How does a small helical protein hold on to a surface that is part grease and part charge? The DUF4325 domain-containing protein from Hahella poses this problem, with methionines, alanines and a cysteine lying among acidic side chains. Covering nonpolar groups generally helps proteins associate, but covering a charge costs it the company of water.

The target's sequence is: MNEIQPLNIAPEHNIDCQPMLYTLKGEFEKTVLLMRFSGTYGYGCKGNTDARYMTAMTHASIAFADPDALVFDFSKLTYEWGDAMAGVIAAGCERELETLVIAGEMAQEGLISLVDSEMMMEPSEVVFISLESANERLKHLLGAC

The starting design, a 63-residue minibinder, is: QRRRSFSSPDFQEVMSRLREARDLYKETGDPEIFEEAAEELVDEGFNPRVVRYFIRNILARLQ

A model of the two together, with the target as the first chain:
């Protein structure tokens, strides 16, 4: 006899998620999904459950909002290292979403290293220190200048 | 072979395979290396849009 067990998909203490939406103004208006994650990402493989949660929330938010682009706001995230974060940042790639990352002081070095070595992307084209600079890159990528 | 998902371990496998392709491309200059890598990964059940996304980003960086 099979027992039905509750599924707990929300970690209670490591990572908080705040999905947000905004319009990028330009020649054409574009909708941007802004995924704010805050808290402490586990080091190395200890972050694998954090990454699973973050990926799931991002996929759900993409499905709900159907955006033109994706920005991760890690300005209040502590992240040192963990390969599973690459899967979080790549969550929009099945939809071919342009994706940028805002890195705070406690995540910037690790995210630059991750993007450079594990994702084989140019960090200066992906990782930014502010929403303003990320938006300038998005305007270029989306043709919304 | 059974269908593969883009969970964390499968993603790391894709990126490892694409890193090998990048290194071989840098060594040989053969433009077909990424096409062959993409075909292999797609035949193994990986999502072609995801594979092409990363190949495009890798090539853009190598230019």

All structures and effects here come from calculations on the interface, and none from experiment. Each round mutates the best binder so far, the incumbent, and is judged against it.

At the outset, the binder's first helix sets F11 against the target's A86, G87 and A90, and M15, R19 and R22 along the target's stretch from S117 to M120. Its third helix covers the target's A90, C93, E94 and M119 to E122.

What happens with S5R+V50A+Y53T? Computed binding goes down. On the third helix, Y53 lies against the target's C93 and M121, whereas threonine only grazes C93 and E96. A50 keeps valine's contact with C93 but loses E94, and loop position 5 has no steady partner either way. Thinner packing probably outweighs the contacts that form nearby.

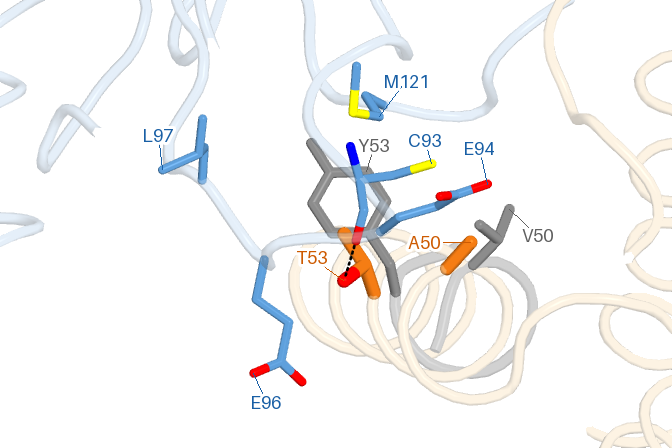
Y53T and V50A near the target's C93, E94 and M121, with old side chains gray, new ones orange and target residues blue. These views use one predicted model apiece and draw its polar contacts as dashes; a bond that most other predictions lack is treated as absent in the text.

How does the starting design take F11R+I58M? The predicted effect is negative. R11 forms salt bridges with the target's D83 and E118 and a hydrogen bond to the D83 backbone, but gives up the ring's packing on G87 and A90. M58 meets the target's M120 as isoleucine does, while the binder's M15, R19 and R22 each lose a contact. Exposed salt bridges may be poor payment for that disruption.

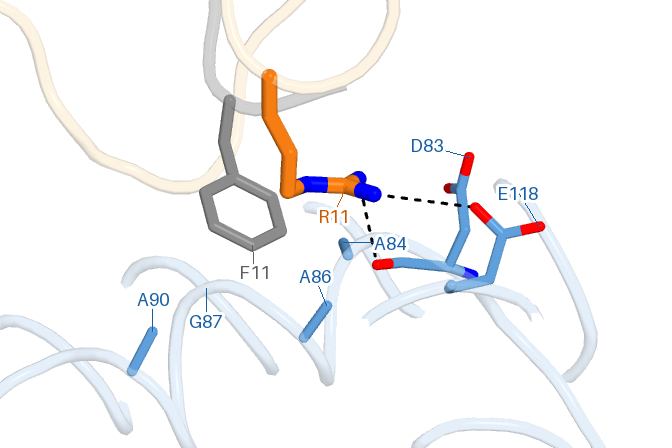
F11R beside the target's D83, A86, A90 and E118.

What of three alanines on the third helix, R49A+V50A+R61A? The modelled interface improves, and this design becomes the incumbent. A49 settles against the target's E94 and E96, which arginine hardly reaches, and A50 retains C93 and E94. A61 still touches the target's M121 and E122, though arginine's salt bridges and backbone hydrogen bonds are gone. The binder's F6 and F54 gain C93, and Y53 gains E96. Smaller side chains may let the helix seat more snugly, but no single mutation can claim the credit.

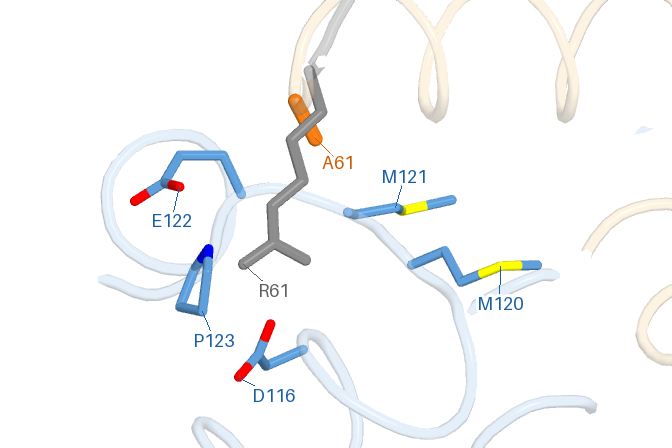
R61A next to the target's D116, M121 and E122.

Where does N47R+N57I take the new incumbent? Computed binding goes down sharply, and no reliable bound arrangement emerges. In the incumbent, the binder's loop residue N47 rests on the target's E94, and N57 on M121. Arginine near an acid and isoleucine near a methionine both sound reasonable, so the contacts do not explain this result.

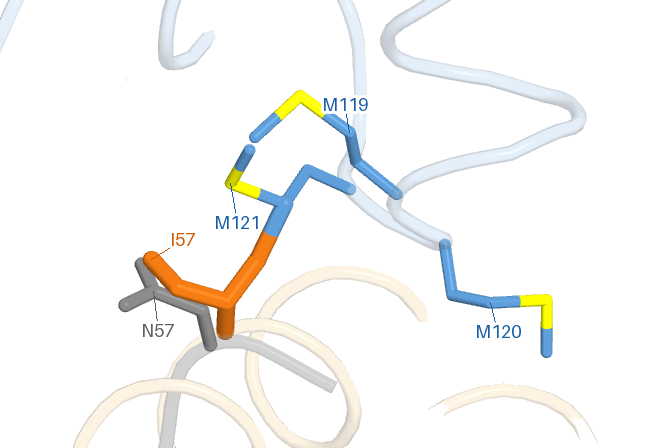
N57I by the target's M119, M120 and M121.

And M15K+R52H+N57L? The predicted effect is strongly negative, with the binder's placement left uncertain. The incumbent's M15 lies against the target's M119, R52 pairs with E96, and N57 touches M121. Lysine brings charge to a nonpolar contact, while histidine is shorter than arginine and mostly neutral. Either could contribute.

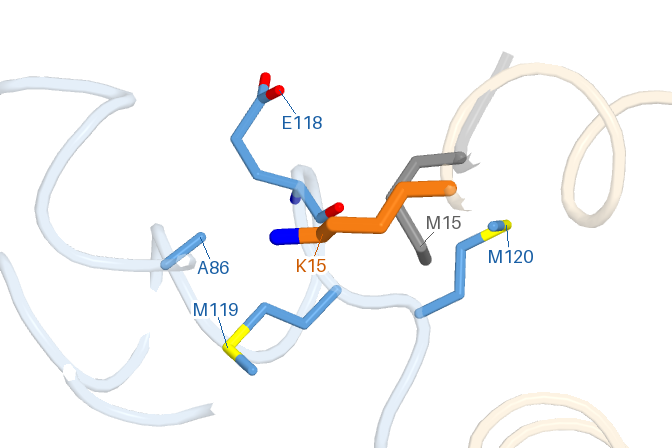
M15K, overlaid on the earlier design's pose, near the target's E118, M119 and M120.

What follows from L18I+R19K+I58K? The modelled interface deteriorates badly, leaving no trustworthy complex. All three binder positions gather around the target's M120: L18 brushes it, I58 presses against it, and R19 lies along it while hydrogen bonding to the S117 backbone. Lysine at 58 plausibly puts a charge where the methionine favors a nonpolar neighbor.

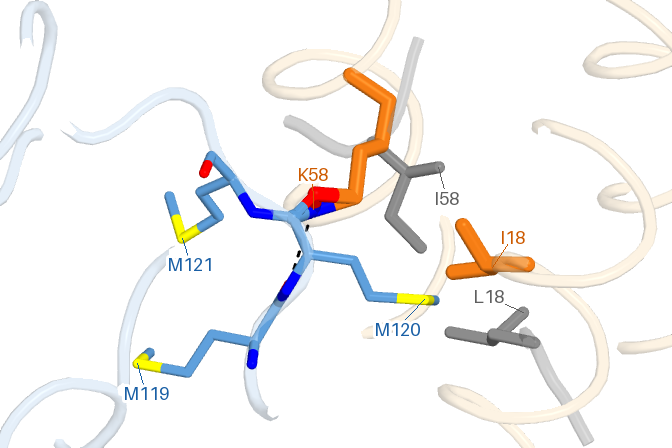
I58K and L18I around the target's M119, M120 and M121.

How does Y53Q+F54M fare? It is computed to be highly unfavorable, and the model cannot place the binder with confidence. The incumbent's Y53 spans the target's C93, E96 and M121, and F54 covers A90 and C93. Flexible chains probably cannot reproduce the broad surface of these adjacent rings.

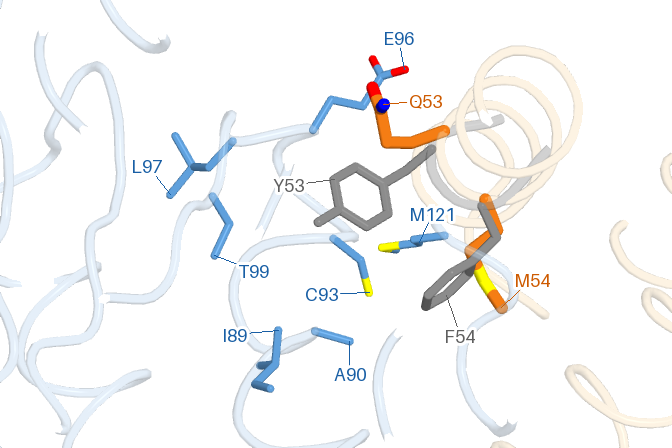
Y53Q and F54M, superimposed on the earlier design's pose, with the target's A90, C93, E96 and M121.

What about N47S+Y53T+F54M? Computed binding goes down, though a bound arrangement survives. S47 keeps asparagine's contact with the target's E94. T53 touches C93 and hydrogen bonds to its backbone, but no longer reaches E96 or M121, and M54 only skims C93. The new hydrogen bond apparently cannot make up for the lost aromatic packing.

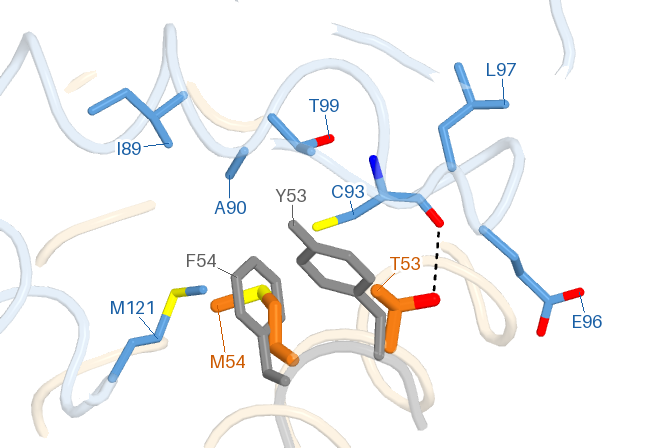
Y53T and F54M facing the target's A90, C93 and M121.

What does M15N+A49Y+F54A do? The predicted effect is heavily negative, with no dependable docking. Shortening the binder's M15 and F54 would strip cover from the target's M119, A90 and C93, and tyrosine might crowd E94 and E96, where A49 fits. These possible causes cannot be separated.

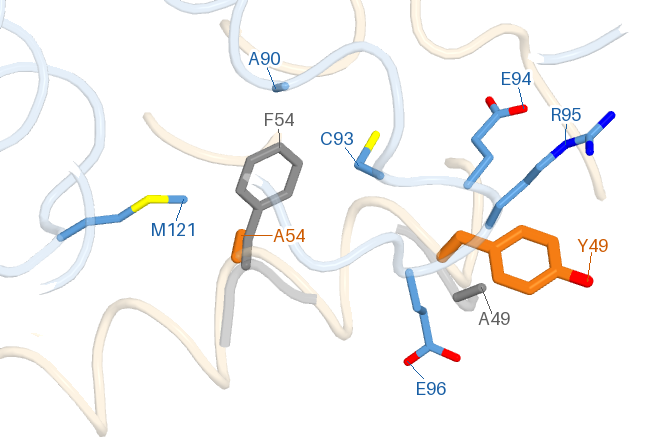
A49Y and F54A, laid over the earlier design's pose, near the target's A90, C93, E94 and E96.

How does the first helix respond to F11L+R19H? Computed binding falls steeply, and the binder's position becomes doubtful. The incumbent's F11 sits on the target's A86, and R19 reaches the S117 backbone and M120. Leucine stays nonpolar and histidine can still donate a hydrogen bond, but both may be too short for these partners.

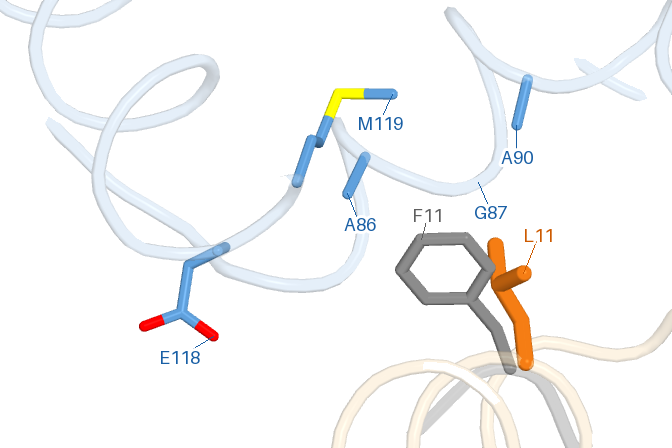
F11L, placed on the earlier design's pose, beside the target's A86, G87 and A90.

And with F11Q+Y53L? The modelled interface deteriorates severely, and no convincing complex forms. Glutamine offers a polar amide to the target's A86, while leucine lacks the length with which tyrosine spans C93, E96 and M121. Since leucine is nonpolar too, shape may matter at binder position 53, although F11Q could account for the loss.

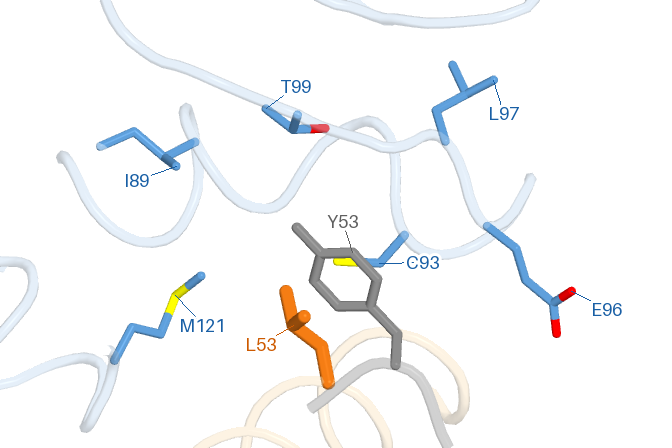
Y53L among the target's C93, E96 and M121.

What is the effect of F6L+R52V? It is computed to be unfavorable. In the binder's loop, L6 touches the target's C93 just as phenylalanine does. V52, however, has no steady partner, where arginine forms a salt bridge with the target's E96. That missing charge pair is the likelier cause.

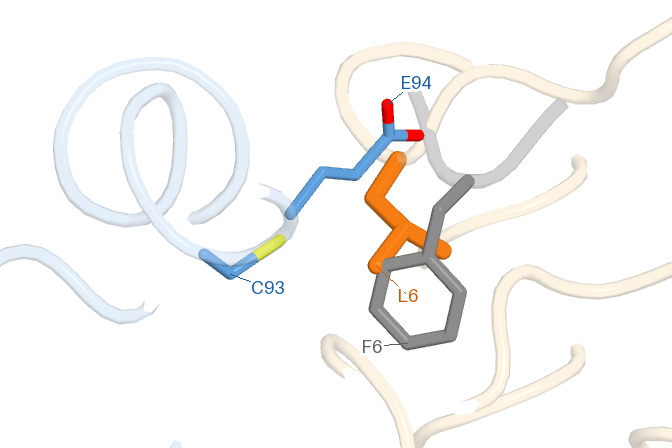
F6L next to the target's C93 and E94.

What comes of R22A+F54L+N57D? The predicted effect is strongly negative, and the binding geometry is unresolved. Alanine removes the long chain that R22 lays on the target's M120, and leucine replaces the ring over A90 and C93. Aspartate, beside the target's M121, brings negative charge to an already acidic surface, which may add repulsion.

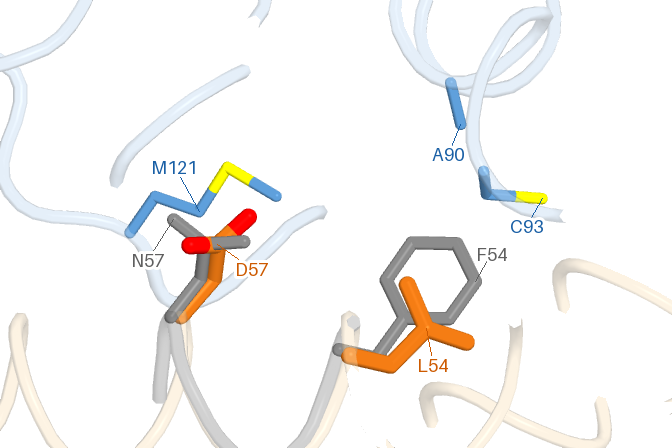
F54L and N57D, overlaid on the earlier design's pose, with the target's A90, C93 and M121.

Now, what of L18Q+F54H? Computed binding drops a long way, again without a credible placement. Histidine keeps a ring at binder position 54, but a smaller, polar one that probably suits the target's A90 and C93 less well. L18 has only a glancing contact with the target's M120, so glutamine might act through the binder's own fold.

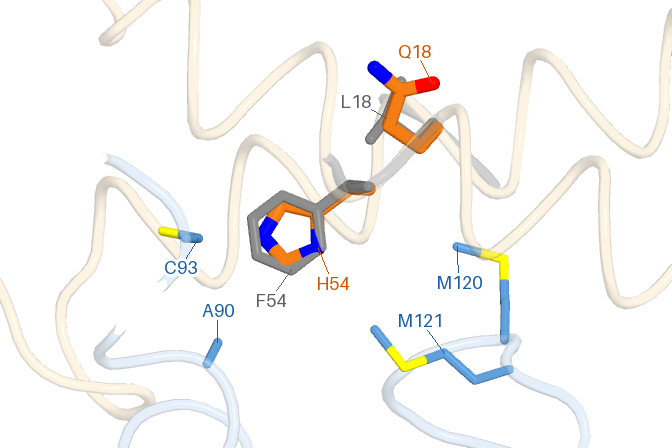
F54H and L18Q, set on the earlier design's pose, near the target's A90, C93 and M120.

How does F6L+S8G+Y53T compare? The modelled interface deteriorates. T53 holds the target's C93 but lets go of E96 and M121, and L6 now merely brushes C93 and E94. Position 8 has no steady partner before or after, though glycine can loosen a helix. Every design with T53 has lost ground and the M121 contact, suggesting that tyrosine's reach matters.

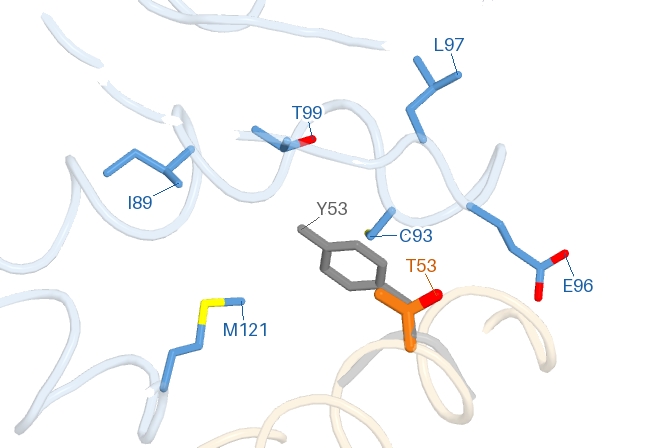
Y53T opposite the target's C93, E96 and M121.

What results from A49L+F54M+I58M? The combination is computed to be very unfavorable, with no assured way of docking. All three positions stay nonpolar but change shape: A49 against the target's E94 and E96, F54 over A90 and C93, and I58 on M120. Nonpolar character alone seems insufficient along this helix.

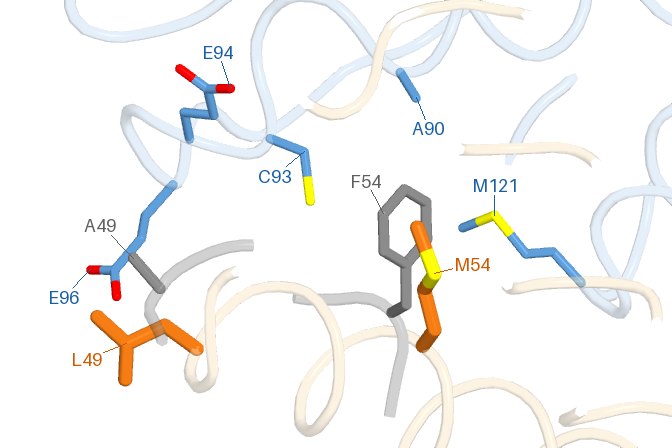
A49L and F54M by the target's A90, C93, E94 and E96.

What do two alanines, M15A+R56A, bring? Computed binding goes down markedly, and the complex is too uncertain to interpret. The incumbent's M15 contacts the target's M119, and R56 forms a salt bridge with E98. A methyl group is presumably too short for the first job, and it has no charge for the second.

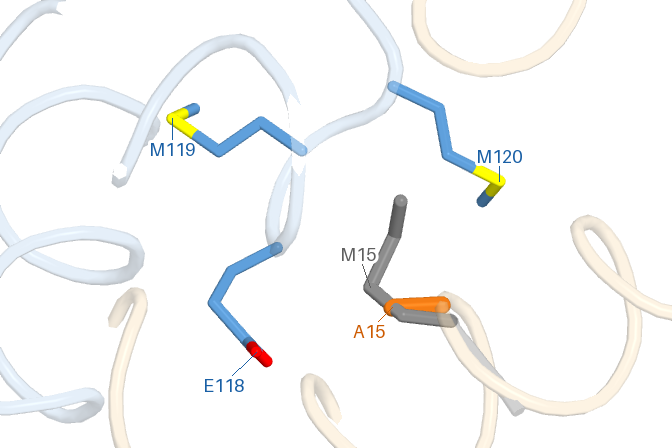
M15A, superimposed on the earlier design's pose, near the target's E118, M119 and M120.

And two arginines, S5R+A60R? The predicted effect is positive, and this design takes over as incumbent. Near the end of the third helix, A60 scarcely touches the target's E125, whereas R60 forms a salt bridge with E98, despite coming close to the target's positive R137. The binder's R52 also adds packing on E96. Position 5 still has no steady partner, so R60 is the likelier source of the gain, though it is not tested alone.

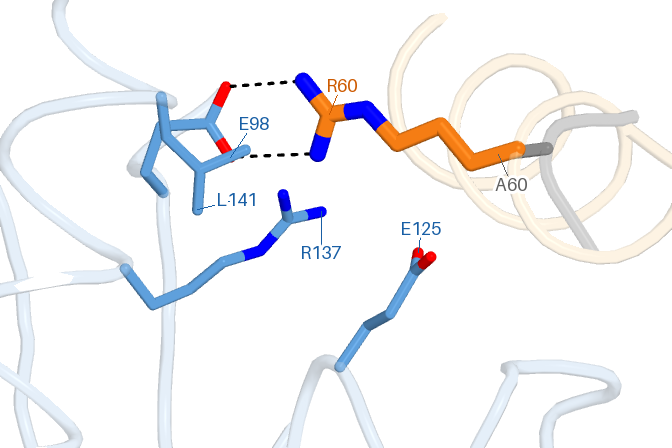
A60R among the target's E98, E125 and R137.

How does this incumbent respond to R22M+R56E? The modelled interface deteriorates greatly, and no reliable pose is found. Methionine could in principle replace the packing of R22 on the target's M120. Glutamate at 56, though, reverses the charge that pairs with the target's E98, probably turning attraction into repulsion.

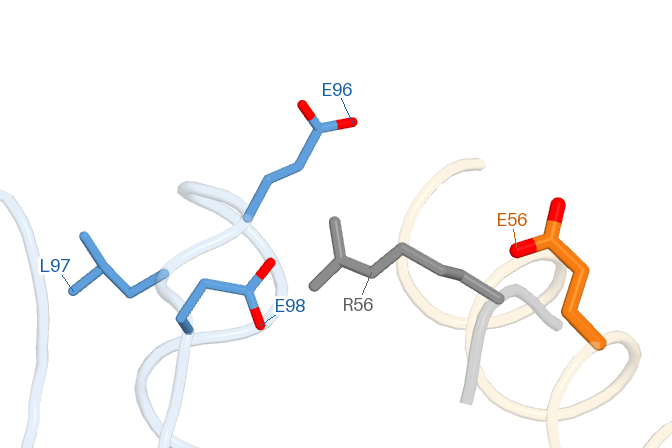
R56E beside the target's E96, L97 and E98.

The best design overall carries S5R+R49A+V50A+A60R+R61A. It is predicted to bind far better than the start, and its interface is modelled with confidence.

Its sequence is: QRRRRFSSPDFQEVMSRLREARDLYKETGDPEIFEEAAEELVDEGFNPAAVRYFIRNILRALQ

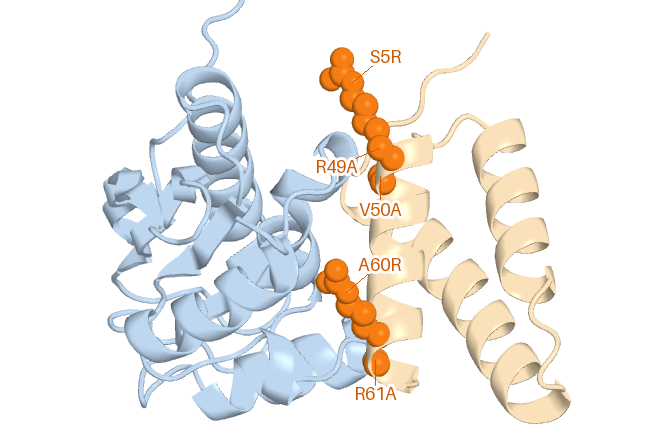
The final complex, with the target pale blue, the binder pale orange and the side chains that differ from the start as orange spheres.

So what does this target want? With the caution that mutations are always tested in groups, the predictions favor a well-fitted nonpolar center. Aromatic Y53 and F54 cover the target's A90, C93 and M121, F11 meets A86, M15 meets M119, and I58 joins the long chains of R19 and R22 around M120. Small alanines suit binder positions 49, 50 and 61, and asparagine remains at 47 and 57.

At the acidic rim, the predictions favor arginines at binder positions 52, 56 and 60, paired with the target's E96 and E98. They argue against shrinking the aromatic rings, putting charged or polar groups in place of the nonpolar center, adding bulk at 49, and removing or reversing the charges that face those two glutamates.